# Substitutions in a minibinder against a putative gamma-glutamylcyclotransferase

The target is a putative gamma-glutamylcyclotransferase from Pseudomonadota.

Target sequence: MQNNDADALVNLRPENLFIYGSLAPGCPNHHIVDHIQGEWQPGTVEGYLVPKGWGAAMGFPGIVVTGSTKPKEKVKGMMLSSSQLRDNWAMLDDFEGEQYERIIVPVKLESGHIVDAYIYQIKPSK

Starting binder: SRAQREIERLIRHFVDYLRHGPTAERVERFIRISAEVARDEGASDAAVRRMERRMRREYRAAQ

The two are predicted to dock like this:
Amino acid sequence: MQNNDADALVNLRPENLFIYGSLAPGCPNHHIVDHIQGEWQPGTVEGYLVPKGWGAAMGFPGIVVTGSTKPKEKVKGMMLSSSQLRDNWAMLDDFEGEQYERIIVPVKLESGHIVDAYIYQIKPSK
Amino acid sequence: SRAQREIERLIRHFVDYLRHGPTAERVERFIRISAEVARDEGASDAAVRRMERRMRREYRAAQ
């Protein structure tokens, strides 16, 4: 029997999106997310940047987090925490397109706290 | 098709990019990288050339 109170609480929780490219505040595509009300925090994700994806054409290379044996480096970005993200994933997935996939990764915040967030990485091998 | 959808997405991103007044060199870089992305997603040479012509038309119109 499904617990409706637990489902409602899950639907109210903010989700997290780590943004390391053109969607970040002050970057050319920020307007795509500026309607999503939430809290922005600086942080880092461990991965490495590759000159792949349409974002690279704007000077924003894509990250690879999974499926690589290369030493990872700290990639700086901004984490958006918002209960409105659940209504926007379809739009964001369409915006990013076929070369990116959305995965969950640990983000290290400037406070030292580590939280899980979604990130758009370059898809590992096709 | 998957390639056609990606081409349409690339054109939308390019039009948005033009709003920032990029230099001609940056415009050419965007077009070149877009061609690589479209081919990676399976676009034919003809489809890539059509995309490039559309992007150059958009650039001229924005001048």

All structures and binding changes here are a model's predictions, not measurements.

## Round 1

What does V37I do in the binder's second helix?

Result: It is predicted to be beneficial and is kept. Valine touches only target Gln99, while isoleucine also reaches Gly53 and Trp54. Its extra carbon probably fills space beside the tryptophan ring.

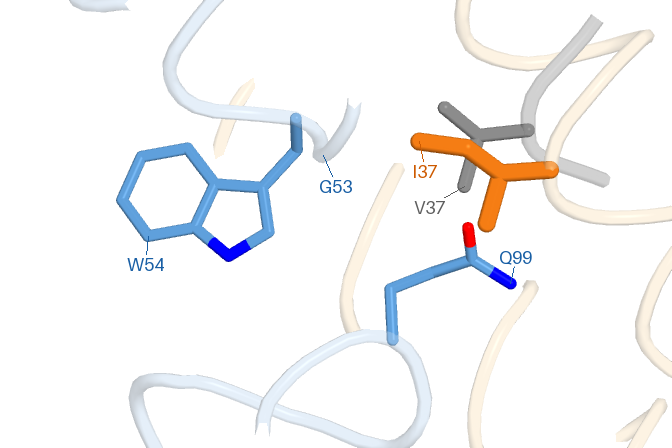
V37I beside target Gly53, Trp54 and Gln99, with the old side chain gray, the new one orange and target residues blue. These views use one predicted model apiece and draw its polar contacts as dashes; the description keeps to bonds found in a majority of the models.

## Round 2

How does L10G/Y17F/H20F in the first helix fare?

Result: The model finds binding more likely, and all three carry forward. The phenylalanines keep their predecessors' contacts with target Met58 and Pro28, and may suit these nonpolar partners better. Position 10 still only grazes target Trp54, while binder Glu6 gains a hydrogen bond to it. No single substitution can be credited.

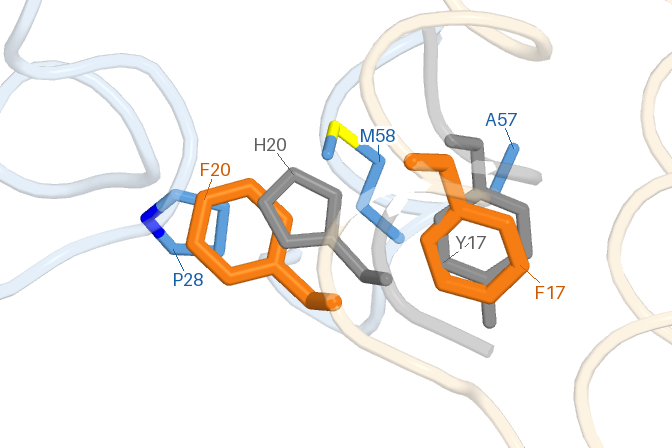
Y17F/H20F near target Pro28, Ala57 and Met58.

## Round 3

What follows from R9V/H13L, also in the first helix?

Result: The pair is predicted to be strongly damaging and is dropped. Binder Arg9 loses its salt bridge and backbone hydrogen bond to target Asp94, and position 13 loses its bond to the backbone of target Phe95. Both new residues rest against target Trp54, apparently without compensating.

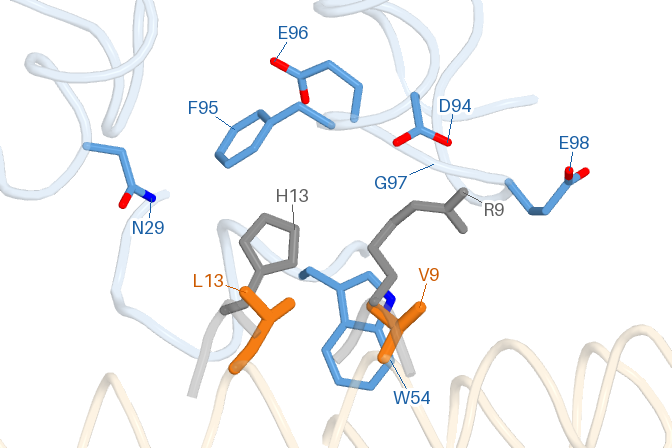
R9V/H13L with target Trp54, Asp94 and Phe95.

## Round 4

What is the effect of R2Q/E6D near the binder's N-terminus?

Result: Binding is far less likely, by the model, and neither is kept. In the best design so far, Arg2 pairs with target Glu98, and Glu6 hydrogen-bonds to target Trp54 and the Glu98 backbone. Aspartate may be too short to do this, but the variant cannot be placed reliably.

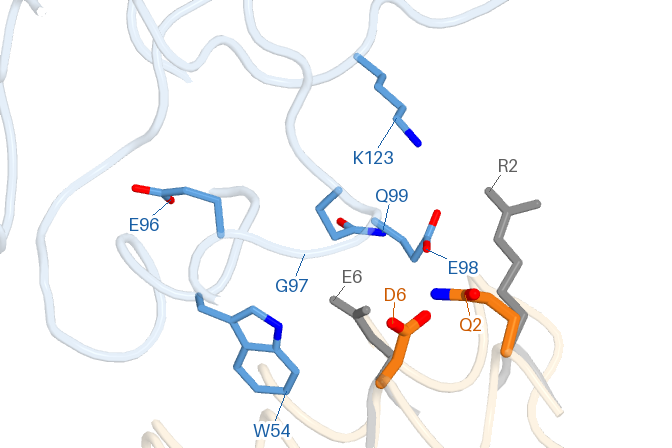
R2Q/E6D overlaid on the earlier design's pose, near target Trp54, Glu98 and Lys123.

## Round 5

How does the first helix take H13L/D16N?

Result: This pair is predicted to be advantageous and is adopted. Leu13 gives up histidine's backbone hydrogen bond but still lies against target Trp54 and Phe95, plausible partners for a hydrophobic side chain. Binder Asn16 hydrogen-bonds to target Asn29, which aspartate hardly reaches. Either substitution could drive the gain.

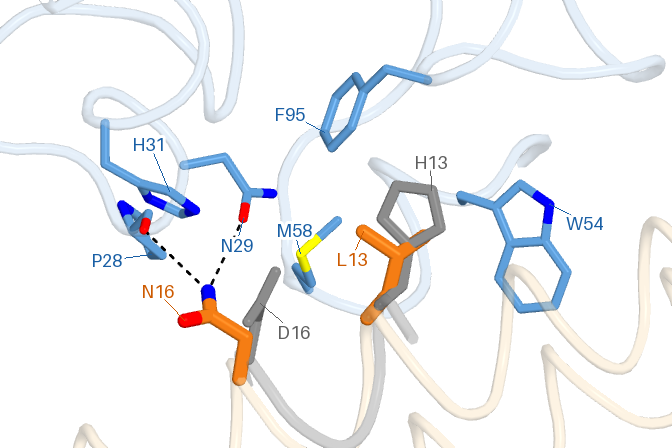
H13L/D16N beside target Asn29, Trp54 and Phe95.

## Round 6

What happens with R2E/R9Q/I33V, spanning both helices?

Result: The set is predicted to be highly deleterious and is discarded. Binder Glu2 faces a like charge in target Glu98, Gln9 lacks the salt bridge to target Asp94, and Val33 loses touch with target Ala56. Removing two positive charges beside an acidic patch probably contributes.

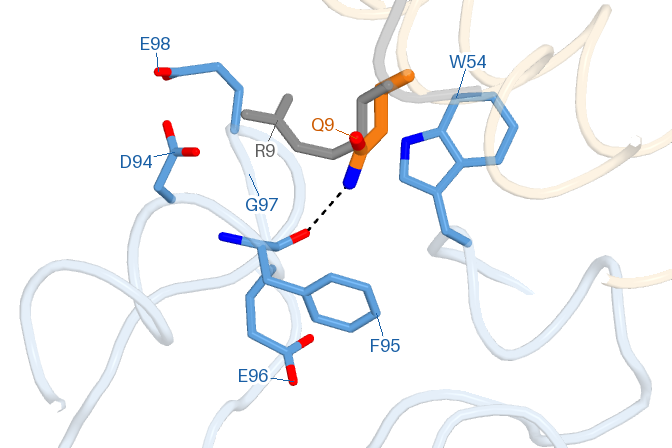
R9Q among target Asp94, Phe95 and Gly97.

## Round 7

How does E6K/L13G in the first helix compare?

Result: The model makes binding much less likely, so both are dropped. No dependable complex emerges. Lysine reverses the charge of a residue that bonds to target Trp54, and glycine removes the side chain covering target Trp54 and Phe95; either could be responsible.

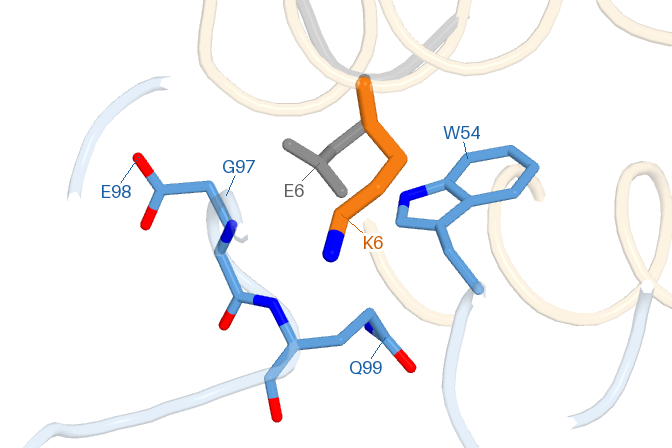
E6K superimposed on the earlier design's pose, near target Trp54 and Glu98.

## Round 8

What does R9Y/I33L/E41Y do across the two helices?

Result: It is predicted to be severely damaging and is set aside. The tyrosines replace binder Arg9, which pairs with target Asp94, and Glu41, which bonds to target Gln99. Leucine reshapes the side chain facing target Ala56 and Ala57. With the variant's placement uncertain, its new contacts are unknown.

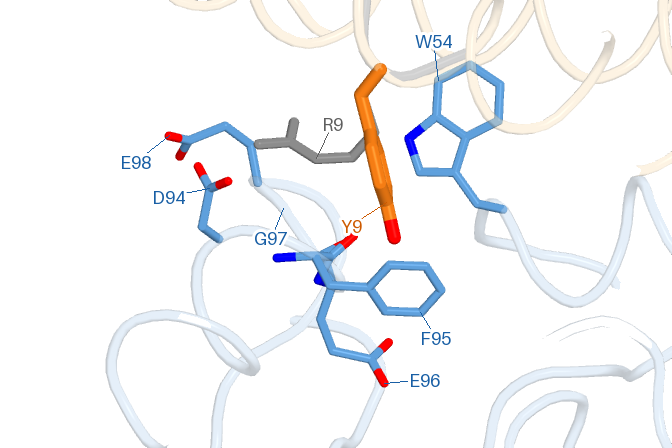
R9Y laid onto the earlier design's pose, beside target Asp94 and Phe95.

## Round 9

What about T23S, in the loop between the binder's helices?

Result: The substitution is predicted to be neutral, and the best design so far keeps Thr23. Neither side chain makes a lasting contact with the target, which probably explains the indifference.

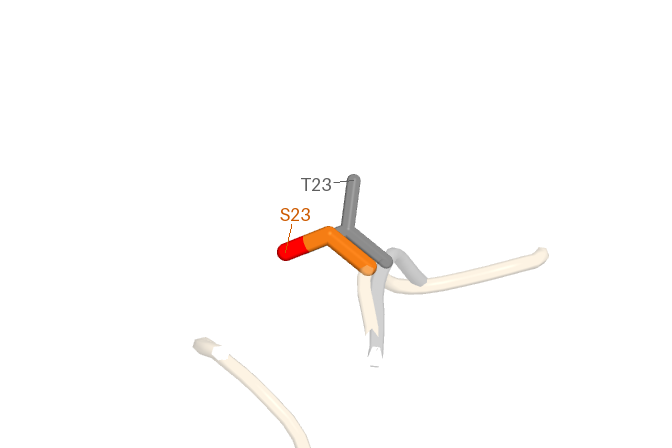
T23S, with no target residue near enough to draw.

## Round 10

How does F17L in the first helix affect the design?

Result: Predicted binding becomes far less likely, so binder Phe17 stays. Its ring rests on target Met58, whereas leucine finds no consistent partner. Methionine often packs well against aromatic rings, and leucine may lack the reach.

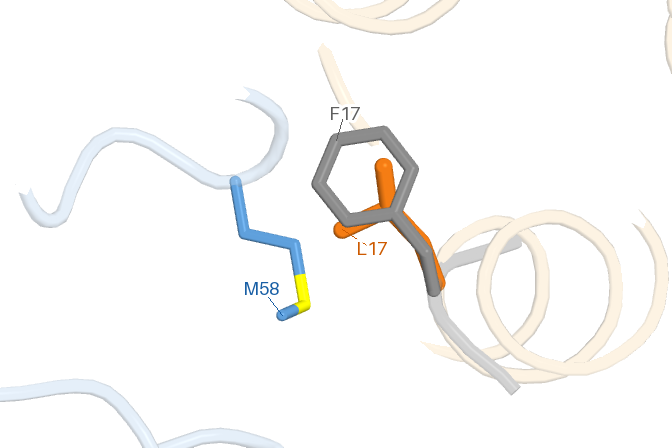
F17L with target Met58.

## Round 11

What comes of G10S/S34E, one substitution in each helix?

Result: The pair is predicted to be strongly deleterious and is not kept. Binder Ser34 sits against target Trp54, with Gly10 just brushing it. Larger side chains may crowd that ring, though there is no trustworthy structure to show it.

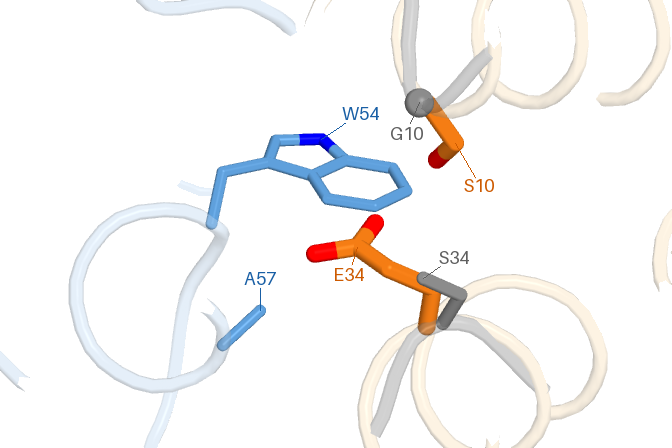
G10S/S34E overlaid on the earlier design's pose, near target Trp54 and Ala57.

## Round 12

What does S34W do on its own?

Result: By the model, this variant is much less likely to bind, and it is dropped. Its placement is unreliable, but a bulky ring probably cannot fit where serine meets target Trp54.

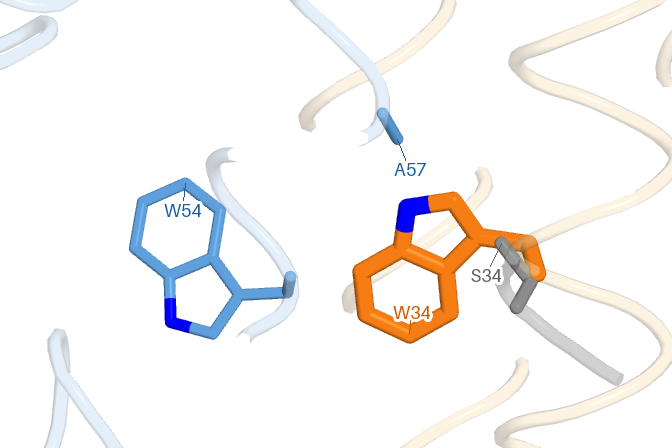
S34W with target Trp54 and Ala57.

## Round 13

How does L13Q/F30W, involving both helices, fare?

Result: A large loss of binding is predicted, and neither substitution is retained. Binder Leu13 covers target Trp54 and Phe95, while Phe30 contacts target Trp54, Ala57 and Met58. Added polarity or bulk may upset this nonpolar cluster, although the model settles on no clear arrangement.

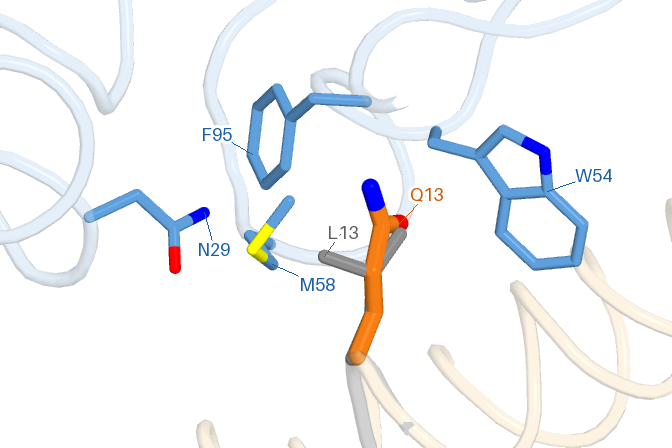
L13Q placed on the earlier design's pose, near target Trp54, Met58 and Phe95.

## Round 14

What follows from the charge reversal E41R in the second helix?

Result: It is predicted to be very damaging, so binder Glu41 remains. Arginine loses the hydrogen bond to target Gln99 and scarcely meets the surface. Binder Glu6 also loses its hold on target Glu98, suggesting that this whole edge loosens.

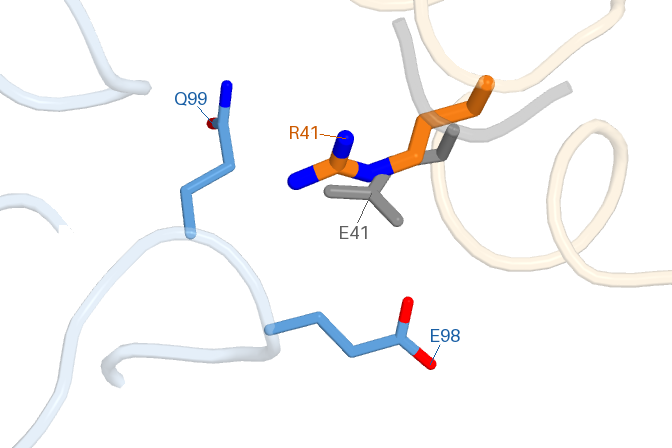
E41R beside target Glu98 and Gln99.

## Round 15

How does R9K compare in the first helix?

Result: Binding is less likely, by the model, and binder Arg9 stays. Lysine touches target Trp54 and keeps the bond to the Phe95 backbone, but loses the contacts with Asp94 and Gly97. Charge alone seems insufficient; arginine's branched tip can engage several partners at once.

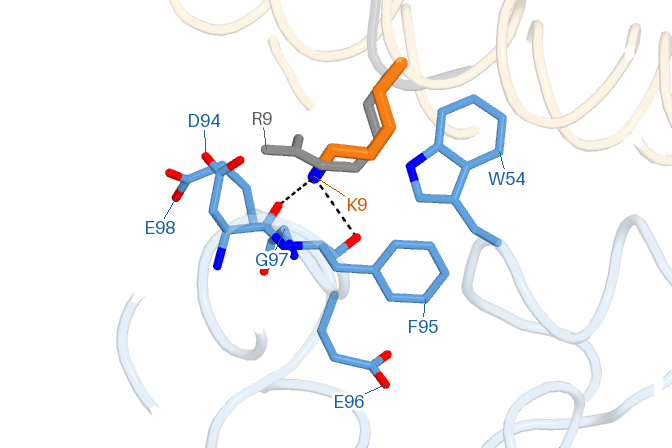
R9K with target Trp54, Asp94, Phe95 and Gly97.

## Round 16

What is the effect of G10A/E41M?

Result: The pair is predicted to be highly deleterious and is discarded. Methionine cannot reproduce glutamate's hydrogen bond to target Gln99, and alanine adds a methyl group near target Trp54. Without a reliable complex, the cause remains open.

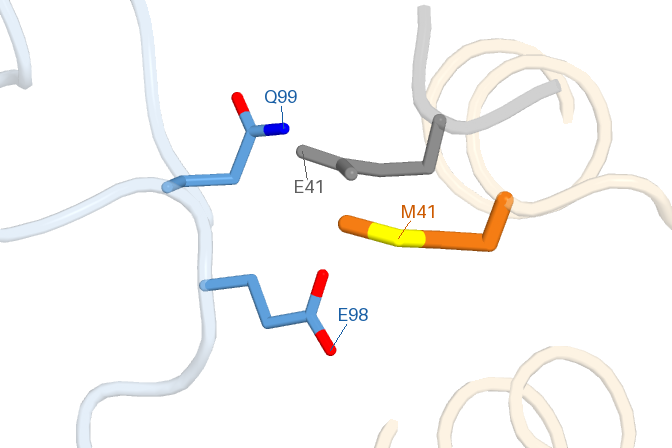
E41M near target Glu98 and Gln99.

## Round 17

What does S34A do in the second helix?

Result: It is predicted to be beneficial and joins the best design so far. Both residues lie against target Trp54, so the contacts alone do not explain the gain. Alanine stays small, is less polar and favors helices, any of which may help.

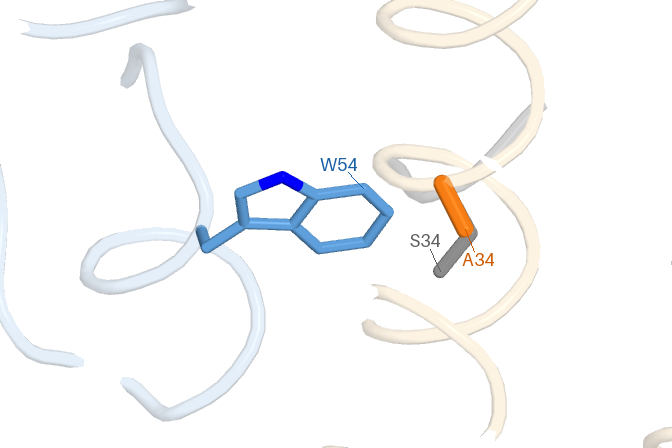
S34A beside target Trp54.

## Round 18

How does the second helix take I37M?

Result: The model finds binding far less likely, and binder Ile37 is retained. Methionine touches the same target residues, Gly53, Trp54 and Gln99. However, binder Arg9 loses its salt bridge to target Asp94, and binder Asp40 its bond to target Gln99. The longer, flexible chain may shift how the helices sit.

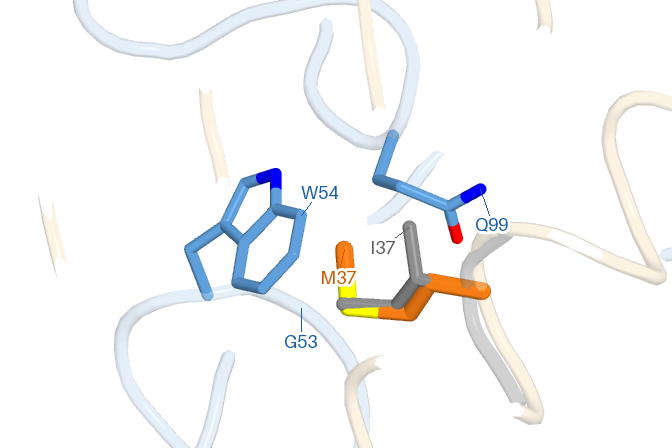
I37M with target Gly53, Trp54 and Gln99.

## Round 19

What happens with L13F in the first helix?

Result: It is predicted to be damaging and is not adopted. Like leucine, phenylalanine contacts target Trp54, Met58 and Phe95, but binder Arg9 loses its bond to the Phe95 backbone. The larger ring may nudge its neighbor aside.

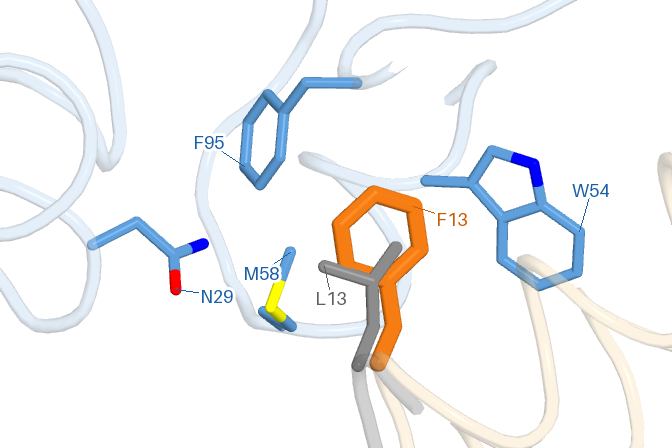
L13F among target Trp54, Met58 and Phe95.

## The final design

The overall best comes from round 17 and carries L10G/H13L/D16N/Y17F/H20F/S34A/V37I. By the model, it is far more likely to bind than the starting design, and its interface is predicted with confidence.

Final binder: SRAQREIERGIRLFVNFLRFGPTAERVERFIRIAAEIARDEGASDAAVRRMERRMRREYRAAQ

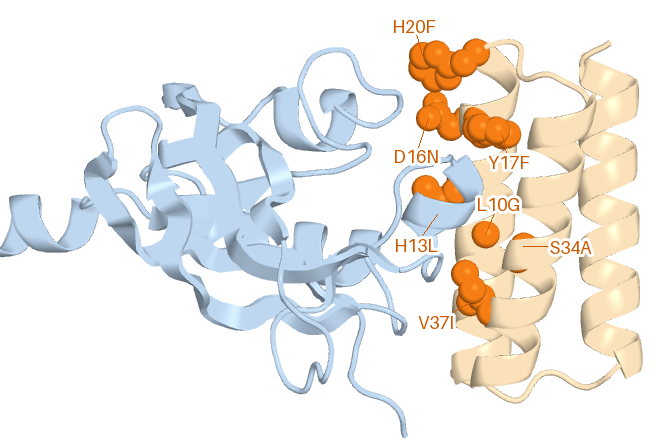
The final complex, with the target pale blue, the binder pale orange and side chains that differ from the start as orange spheres.

## What this target wants

The predictions favor a close-fitting nonpolar surface around target Trp54, Ala57, Met58 and Phe95. On the binder, that means leucine at 13, aromatic rings at 17 and 30, isoleucines at 33 and 37, and a small alanine at 34. Binder Gly10 lies near this cluster, while Asn16 and Phe20 reach target Asn29 and Pro28. Positions 10, 16, 20, 30 and 33 are tested only in combinations, so their preferences are less certain.

Along the target's stretch from Asp94 to Gln99, the model favors specific polar partners: binder Arg9 for Asp94 and the nearby backbone, binder Glu41 for Gln99, and probably binder Glu6 to link the Glu98 backbone with Trp54.

The predictions argue against replacing these polar residues, even with lysine for arginine. They also disfavor bulk at binder position 34, phenylalanine at 13, leucine at 17 and methionine at 37.